Scientist: The surface this binder covers is a mostly helical patch, edged by loops, on 6-carboxy-5,6,7,8-tetrahydropterin synthase from Planctomycetota.

The target sequence: MFTITVQSTFSAAHALSIAGQKETLHGHDFVTTVEIQGDRLDQDGLVCDFHTAKAALEAILDEFNNSNLNEIGPFNQPAGGINPTAENIAKYIYSEMHSRLDAALEPHAKVTAVSVTESPGCATTYRP

The starting minibinder, 64 residues long: MSPRRIILRAFAEANTPEKEREGIRTFKELLKTATPEERKEIRRNLRLFKKFVRRLERKRRRAQ

Predicted structure:
Amino acid sequence: MFTITVQSTFSAAHALSIAGQKETLHGHDFVTTVEIQGDRLDQDGLVCDFHTAKAALEAILDEFNNSNLNEIGPFNQPAGGINPTAENIAKYIYSEMHSRLDAALEPHAKVTAVSVTESPGCATTYRP
Amino acid sequence: MSPRRIILRAFAEANTPEKEREGIRTFKELLKTATPEERKEIRRNLRLFKKFVRRLERKRRRAQ
């Protein structure tokens, strides 16, 4: 079993709703790490090309970069808004990475985790 | 580059209508030189790619 990782950063602001109270809007440089695991290598000895995996991640992060997360999907839903916590960000990025890559990676490999670091030492990992 | 890696790159890079159209052309080019076994996999991924592109189009419309 081989694991590759790719990492990229986006800068965004968010205001969380905690116990019915909305925080003051504040910003972070979110560091995002994606794990792709495979048990077989392709004919070039790769699980997935790093450039391709990173391009997929950066395409997703481009939607968030330099934004207020509360104002963009999936976090801007009035009736059932998803709180833009690191947990929900990680789960959303996983869903987007899965949607982009897993059909072509299968059966040999799949996206297995997304980690979001909100600040140094403060990270959340989503594993489906 | 193998058909599998070319397919994966098309999915990874699809972010604008232009890149999405380029992805479709990439699948058509792969089919021109594909073996019978490869055609089945390429056609399956082309169907999935078209479904993925429709999802991206819906996302862009909601963001406008």
């Amino acid at each position: 079993m081989f694991t590759i990782t790719v990492q990229s950063t986006f800068s965004a602001a968010h205001a969380l709703s905690i116990a019915g109270q909305k925080e003051t809007l504040h910003g972070h440089d979110f560091v995002t790490t994606v794990e792709i695991q495979g048990d077989r290598l392709d004919q070039d000895g790769l699980v997935c090309d790093f450039h391709t995996a990173k391009a997929a991640l950066e395409a997703i992060l481009d939607e968030f970069n330099n934004s207020n997360l509360n104002e963009i999907g999936p976090f801007n839903q009035p009736a059932g808004g998803i709180n833009p916590t690191a947990e929900n960000i990680a789960k959303y990025i996983y869903s987007e990475m899965h949607s982009r890559l897993d059909a072509a990676l299968e059966p040999h490999a799949k996206v297995t985790a997304v980690s979001v670091t909100e600040s140094p030492g403060c990270a959340t990992t989503y594993r489906p | 580059m193998s058909p599998r890696r070319i397919i994966l790159r098309a999915f990874a890079e699809a972010n604008t209508p232009e890149k999405e159209r380029e992805g479709i052309r990439t699948f058509k080019e792969l089919l021109k030189t594909a073996t019978p076994e490869e055609r089945k996999e390429i056609r399956r991924n082309l169907r999935l790619f078209k479904k993925f592109v429709r999802r991206l189009e819906r996302k862009r419309r909601r963001a406008q």

How do they meet?

Colleague: All the structures and binding effects here come from computational prediction, not laboratory measurement. The binder's first helix sets L8 against target L101, A104 and L105, while the backbone of binder F11, A12 and A14 hydrogen-bonds to target R100. From the binder's third helix, R55 and K59 reach target glutamates.

Scientist: Would R9W/L56G be predicted to bind more weakly than the starting design, or more strongly?

Colleague: Far more weakly, most likely. Binder R9 only grazes target D49 and T52, and binder L56 grazes target R100, yet the variant has no reliable placement. Tryptophan may crowd the interface, or glycine may loosen the third helix.

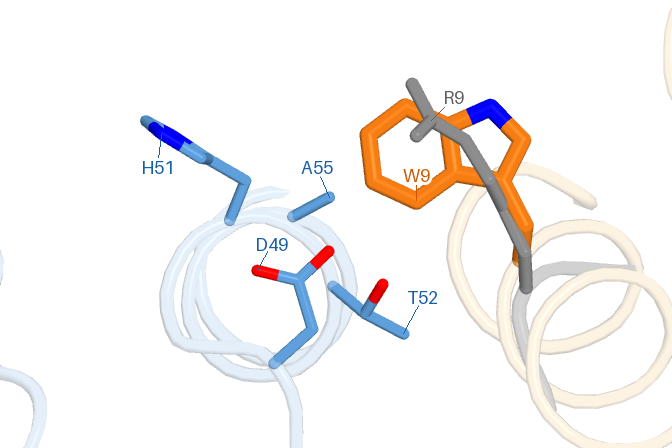
Binder R9W near target D49, H51, T52 and A55, with the old side chain gray, the new one orange and the target's residues blue. Dashes in these pictures mark polar contacts in a single prediction; a bond that most other predictions lack is treated as absent in the text.

Scientist: Describe the predicted consequence of R4Y/F52Y.

Colleague: Decline, and a steep one. Binder R4 hydrogen-bonds to the backbone of target A104 and L105, and binder F52 rests on target R100. With both tyrosines, the docking becomes uncertain. Arginine suits the exposed carbonyls at a helix end, so losing it may matter, but neither edit is isolated.

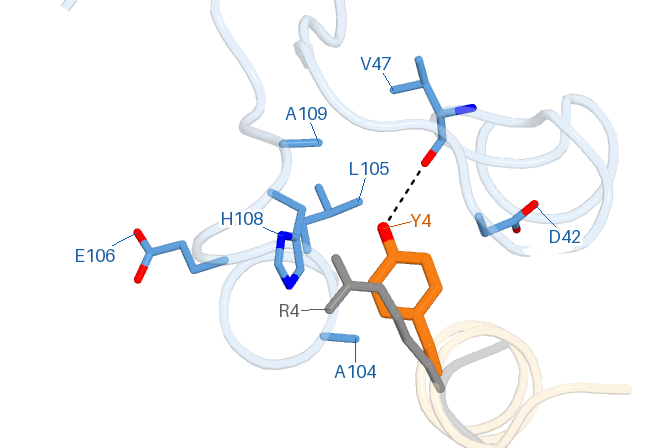
Binder R4Y near target A104, L105, E106 and H108.

Scientist: Briefly: A12W/L56D and binding?

Colleague: Badly impaired, in the prediction. Binder A12 fits against target T52 and A56, where tryptophan probably lacks room. Aspartate at binder position 56 is also a poor helix former. Either could explain why no dependable arrangement emerges.

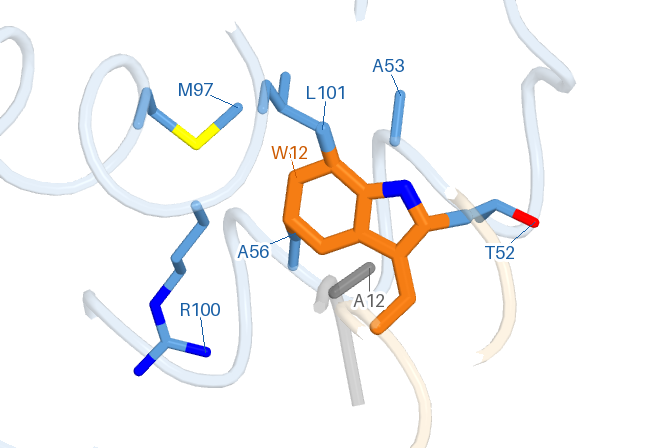
Binder A12W near target T52, A56, R100 and L101.

Scientist: Is N45Q/R55H likely to reinforce the interaction?

Colleague: Yes, reinforcement is predicted. Binder N45 only brushes target A103 and A104, whereas the longer glutamine hydrogen-bonds to the A103 backbone and lies against A104. Binder H55 replaces a salt bridge to target E96 with a hydrogen bond. Elsewhere, binder F11 gains contact with target A104, and binder R44 loses its bond to target A103. The credit cannot be divided, and this pair becomes the incumbent.

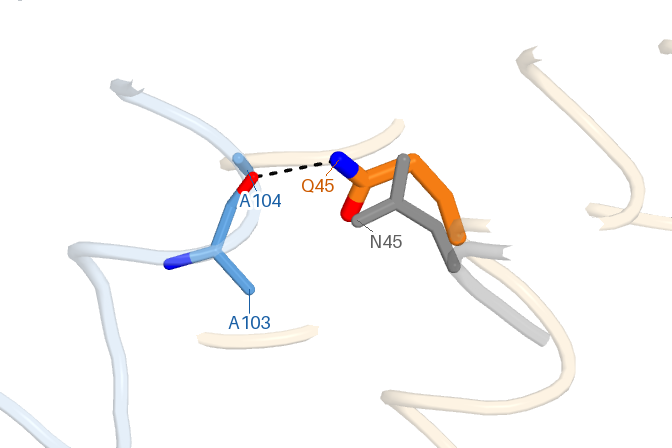
Binder N45Q beside target A103 and A104.

Scientist: Should I expect L8I/A14Y to leave binding intact, or change it?

Colleague: Expect a large change for the worse. Binder L8 nestles against target A104 and L105, and binder A14, in a loop, bonds through its backbone to target R100. The variant cannot be placed with confidence. Isoleucine's branching near the backbone may spoil the fit, or tyrosine may disturb the loop.

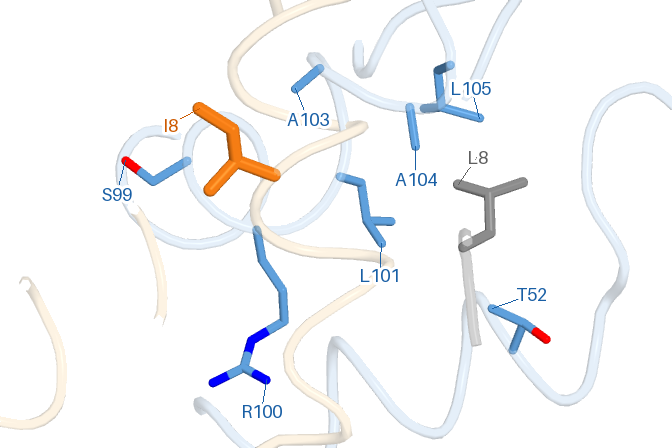
Binder L8I, overlaid on the earlier design's pose, near target T52, L101, A104 and L105.

Scientist: Would F11S/K59N bind more weakly than the incumbent, or more strongly?

Colleague: Much more weakly, by prediction, with no settled binding mode. Binder F11 covers target R100 and A104, while binder K59 forms salt bridges with target E63 and E96 and a hydrogen bond with Y92. Serine gives up the ring, and asparagine the charge and reach, so both are plausible causes.

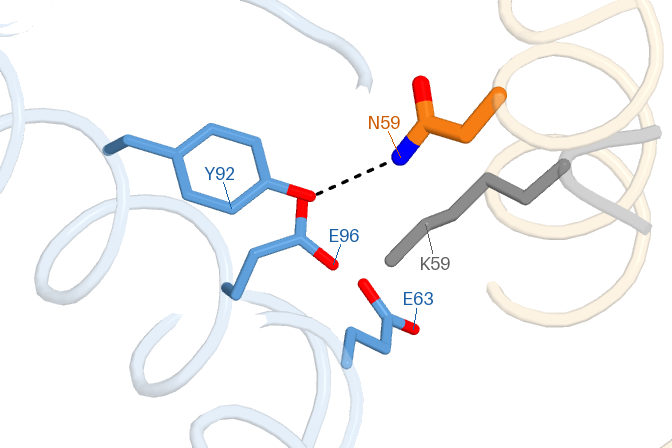
Binder K59N facing target E63, Y92 and E96.

Scientist: A verdict on the modelled effect of R44M?

Colleague: Decline. Binder R44 only skims target A103 in the incumbent, and methionine makes no lasting contact. That small difference explains little, though a positive charge may be useful near this acidic target.

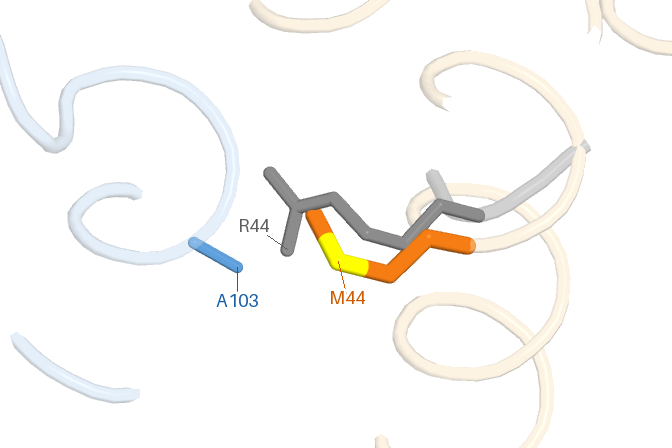
Binder R44M near target A103.

Scientist: In short, what does S2Y/Q45Y do to binding?

Colleague: It is predicted to impair it. Binder position 2 loses its faint contact with target Q43 and D44. Binder Y45 merely brushes target A103, A104 and E106, giving up glutamine's hydrogen bond and close fit. Perhaps the ring is too bulky to settle there.

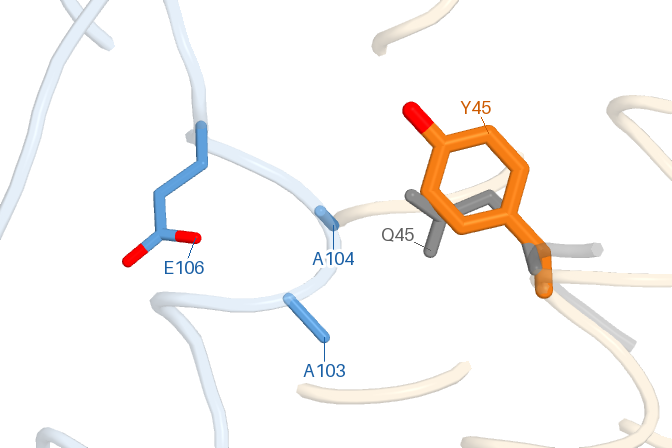
Binder Q45Y beside target A103, A104 and E106.

Scientist: Is the interaction likely to be reinforced by F11V/L56H?

Colleague: No, it is expected to be severely undermined. No trustworthy complex emerges. Valine probably cannot span target R100 and A104 as binder F11 does. However, binder L56 changes too, and its light contact with the target does not rule out a role in the binder's fold.

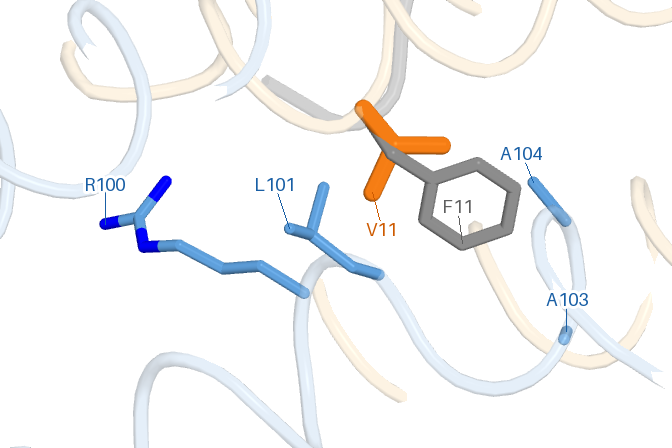
Binder F11V near target R100, L101, A103 and A104.

Scientist: Should S2R/F11E leave binding as it is, or alter it?

Colleague: Alter it, much for the worse, the prediction says. Binder S2 hardly meets target Q43 and D44, so suspicion falls on losing the ring of binder F11. Glutamate could in principle pair with target R100, but the variant's position is too uncertain to read contacts from.

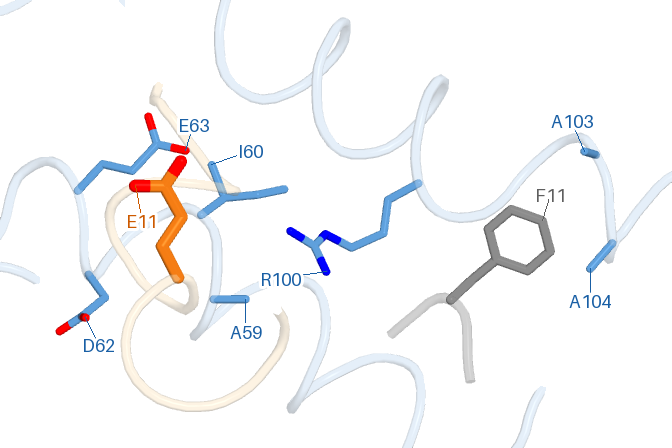
Binder F11E, overlaid on the earlier design's pose, with target E63, R100, A103 and A104.

Scientist: Weaker or stronger than the incumbent with A34G?

Colleague: Probably neither, as predicted binding is roughly equal. This binder loop position makes no sustained target contact as either residue, and the edit is not kept.

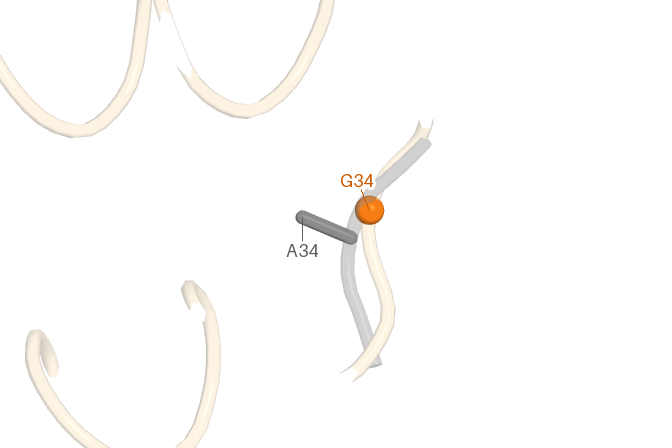
Binder A34G, with no target residue close enough to draw.

Scientist: Sum up the computed effect of L48A.

Colleague: Improvement. Binder L48, in the third helix, presses on target A103, while alanine scarcely reaches it. Less contact does not itself explain the gain, although a smaller side chain might let neighbouring residues seat better. L48A joins the incumbent.

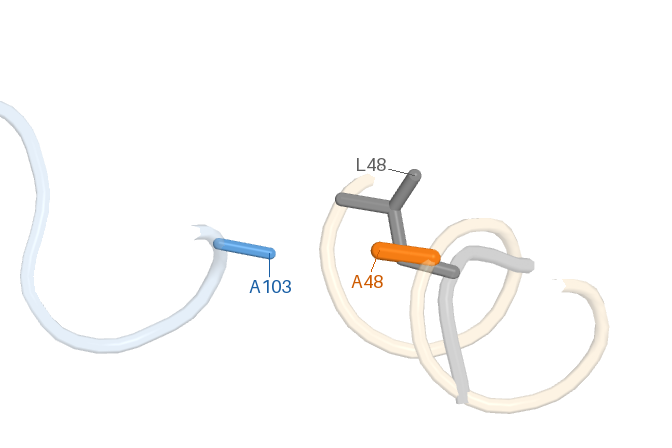
Binder L48A beside target A103.

Scientist: Briefly: R54K and binding?

Colleague: No real effect is predicted. Binder position 54 is on the third helix, but neither side chain engages the target, and the charge is conserved. The incumbent stays.

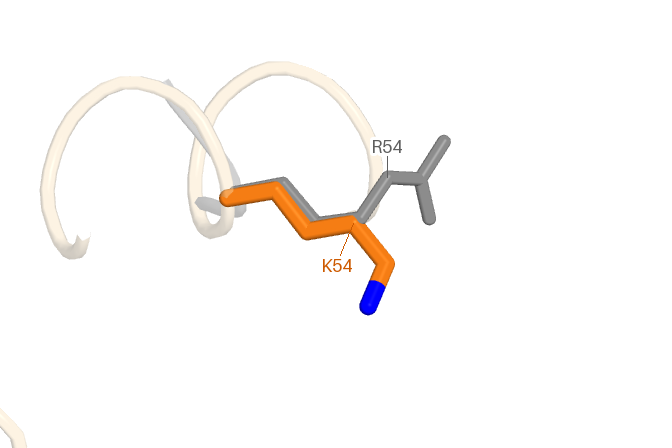
Binder R54K, with no target residue within drawing range.

Scientist: Is E29R/R43K likely to strengthen the interaction?

Colleague: No, it is expected to stay about as it is. Binder positions 29 and 43, on the second and third helices, have no persistent target contact before or after. Even a charge reversal seems tolerated there, but neither edit is carried forward.

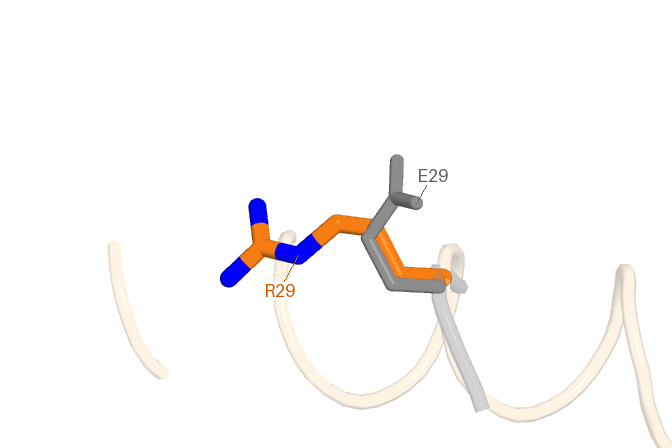
Binder E29R, with no target residue near enough to show.

Scientist: Should I expect S2T/Q45L to preserve binding, or change it?

Colleague: Expect a change for the better. Binder S2, by now resting on target Q43, becomes a threonine that touches it only lightly. Binder L45 gives up glutamine's hydrogen bond and lies against target A103, a suitable nonpolar partner. Meanwhile, binder L8 gains packing with target T52 and L101, and binder R4 trades a backbone bond at target V47 for one at A104. The gain may come from this wider reseating, and both edits enter the incumbent.

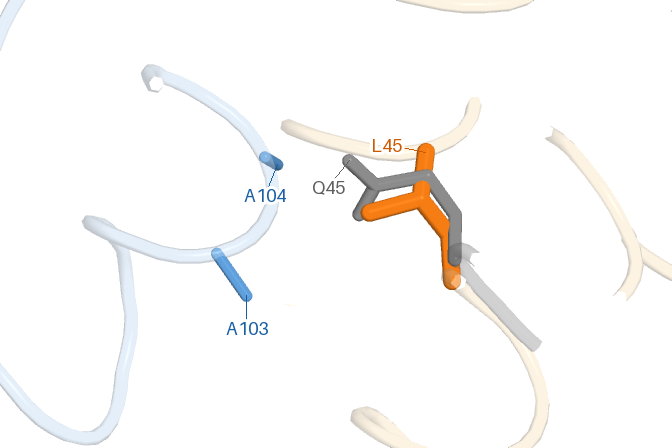
Binder Q45L beside target A103 and A104.

Scientist: Would F11Y/F52L bind more weakly than that incumbent, or more strongly?

Colleague: Far more weakly, as modelled. Yet binder Y11 keeps the contacts with target R100 and A104, and binder L52 keeps those with target S99 and R100. Binder L8 loses target L101, while binder L45 gains target A104. These modest shifts do not readily explain so large a drop.

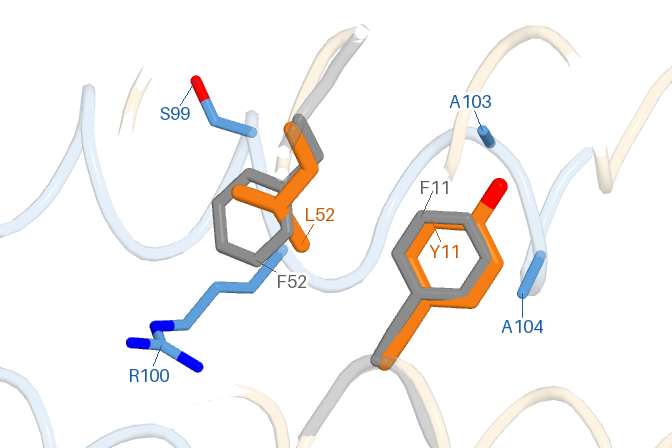
Binder F11Y/F52L near target S99, R100, A103 and A104.

Scientist: Which design comes out best overall?

Colleague: The one carrying S2T/N45L/L48A/R55H relative to the start. It is predicted to bind far better than the starting design, with a confidently modelled interface.

Its sequence: MTPRRIILRAFAEANTPEKEREGIRTFKELLKTATPEERKEIRRLLRAFKKFVRHLERKRRRAQ

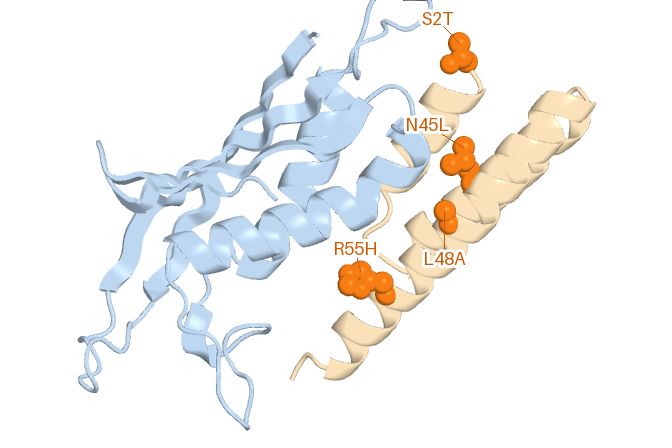
The whole final complex, with the target pale blue, the binder pale orange and the side chains that differ from the start as orange spheres.

Scientist: So what does this target want from a binder?

Colleague: The predictions favor a nonpolar centre with charged edges. Binder L8, F11 and a small A12 cover target T52, A56, R100, L101, A104 and L105, while the backbone at binder positions 11, 12 and 14 holds target R100. On the binder's third helix, they favor leucine at 45 and alanine at 48 beside target A103, with F52 against target S99 and R100.

At the edges, binder R4 bonds to the target backbone, binder R5 pairs with target D42 and D44, binder H55 bonds to target E96, and binder K59 bridges target E63 and E96.

The predictions argue against methionine at binder position 44 and, less certainly because those edits come in pairs, against replacing binder L8, F11, F52, L56 or K59, or adding large aromatics at binder positions 4, 9, 12, 14 or 45. The edits away from the interface make little predicted difference.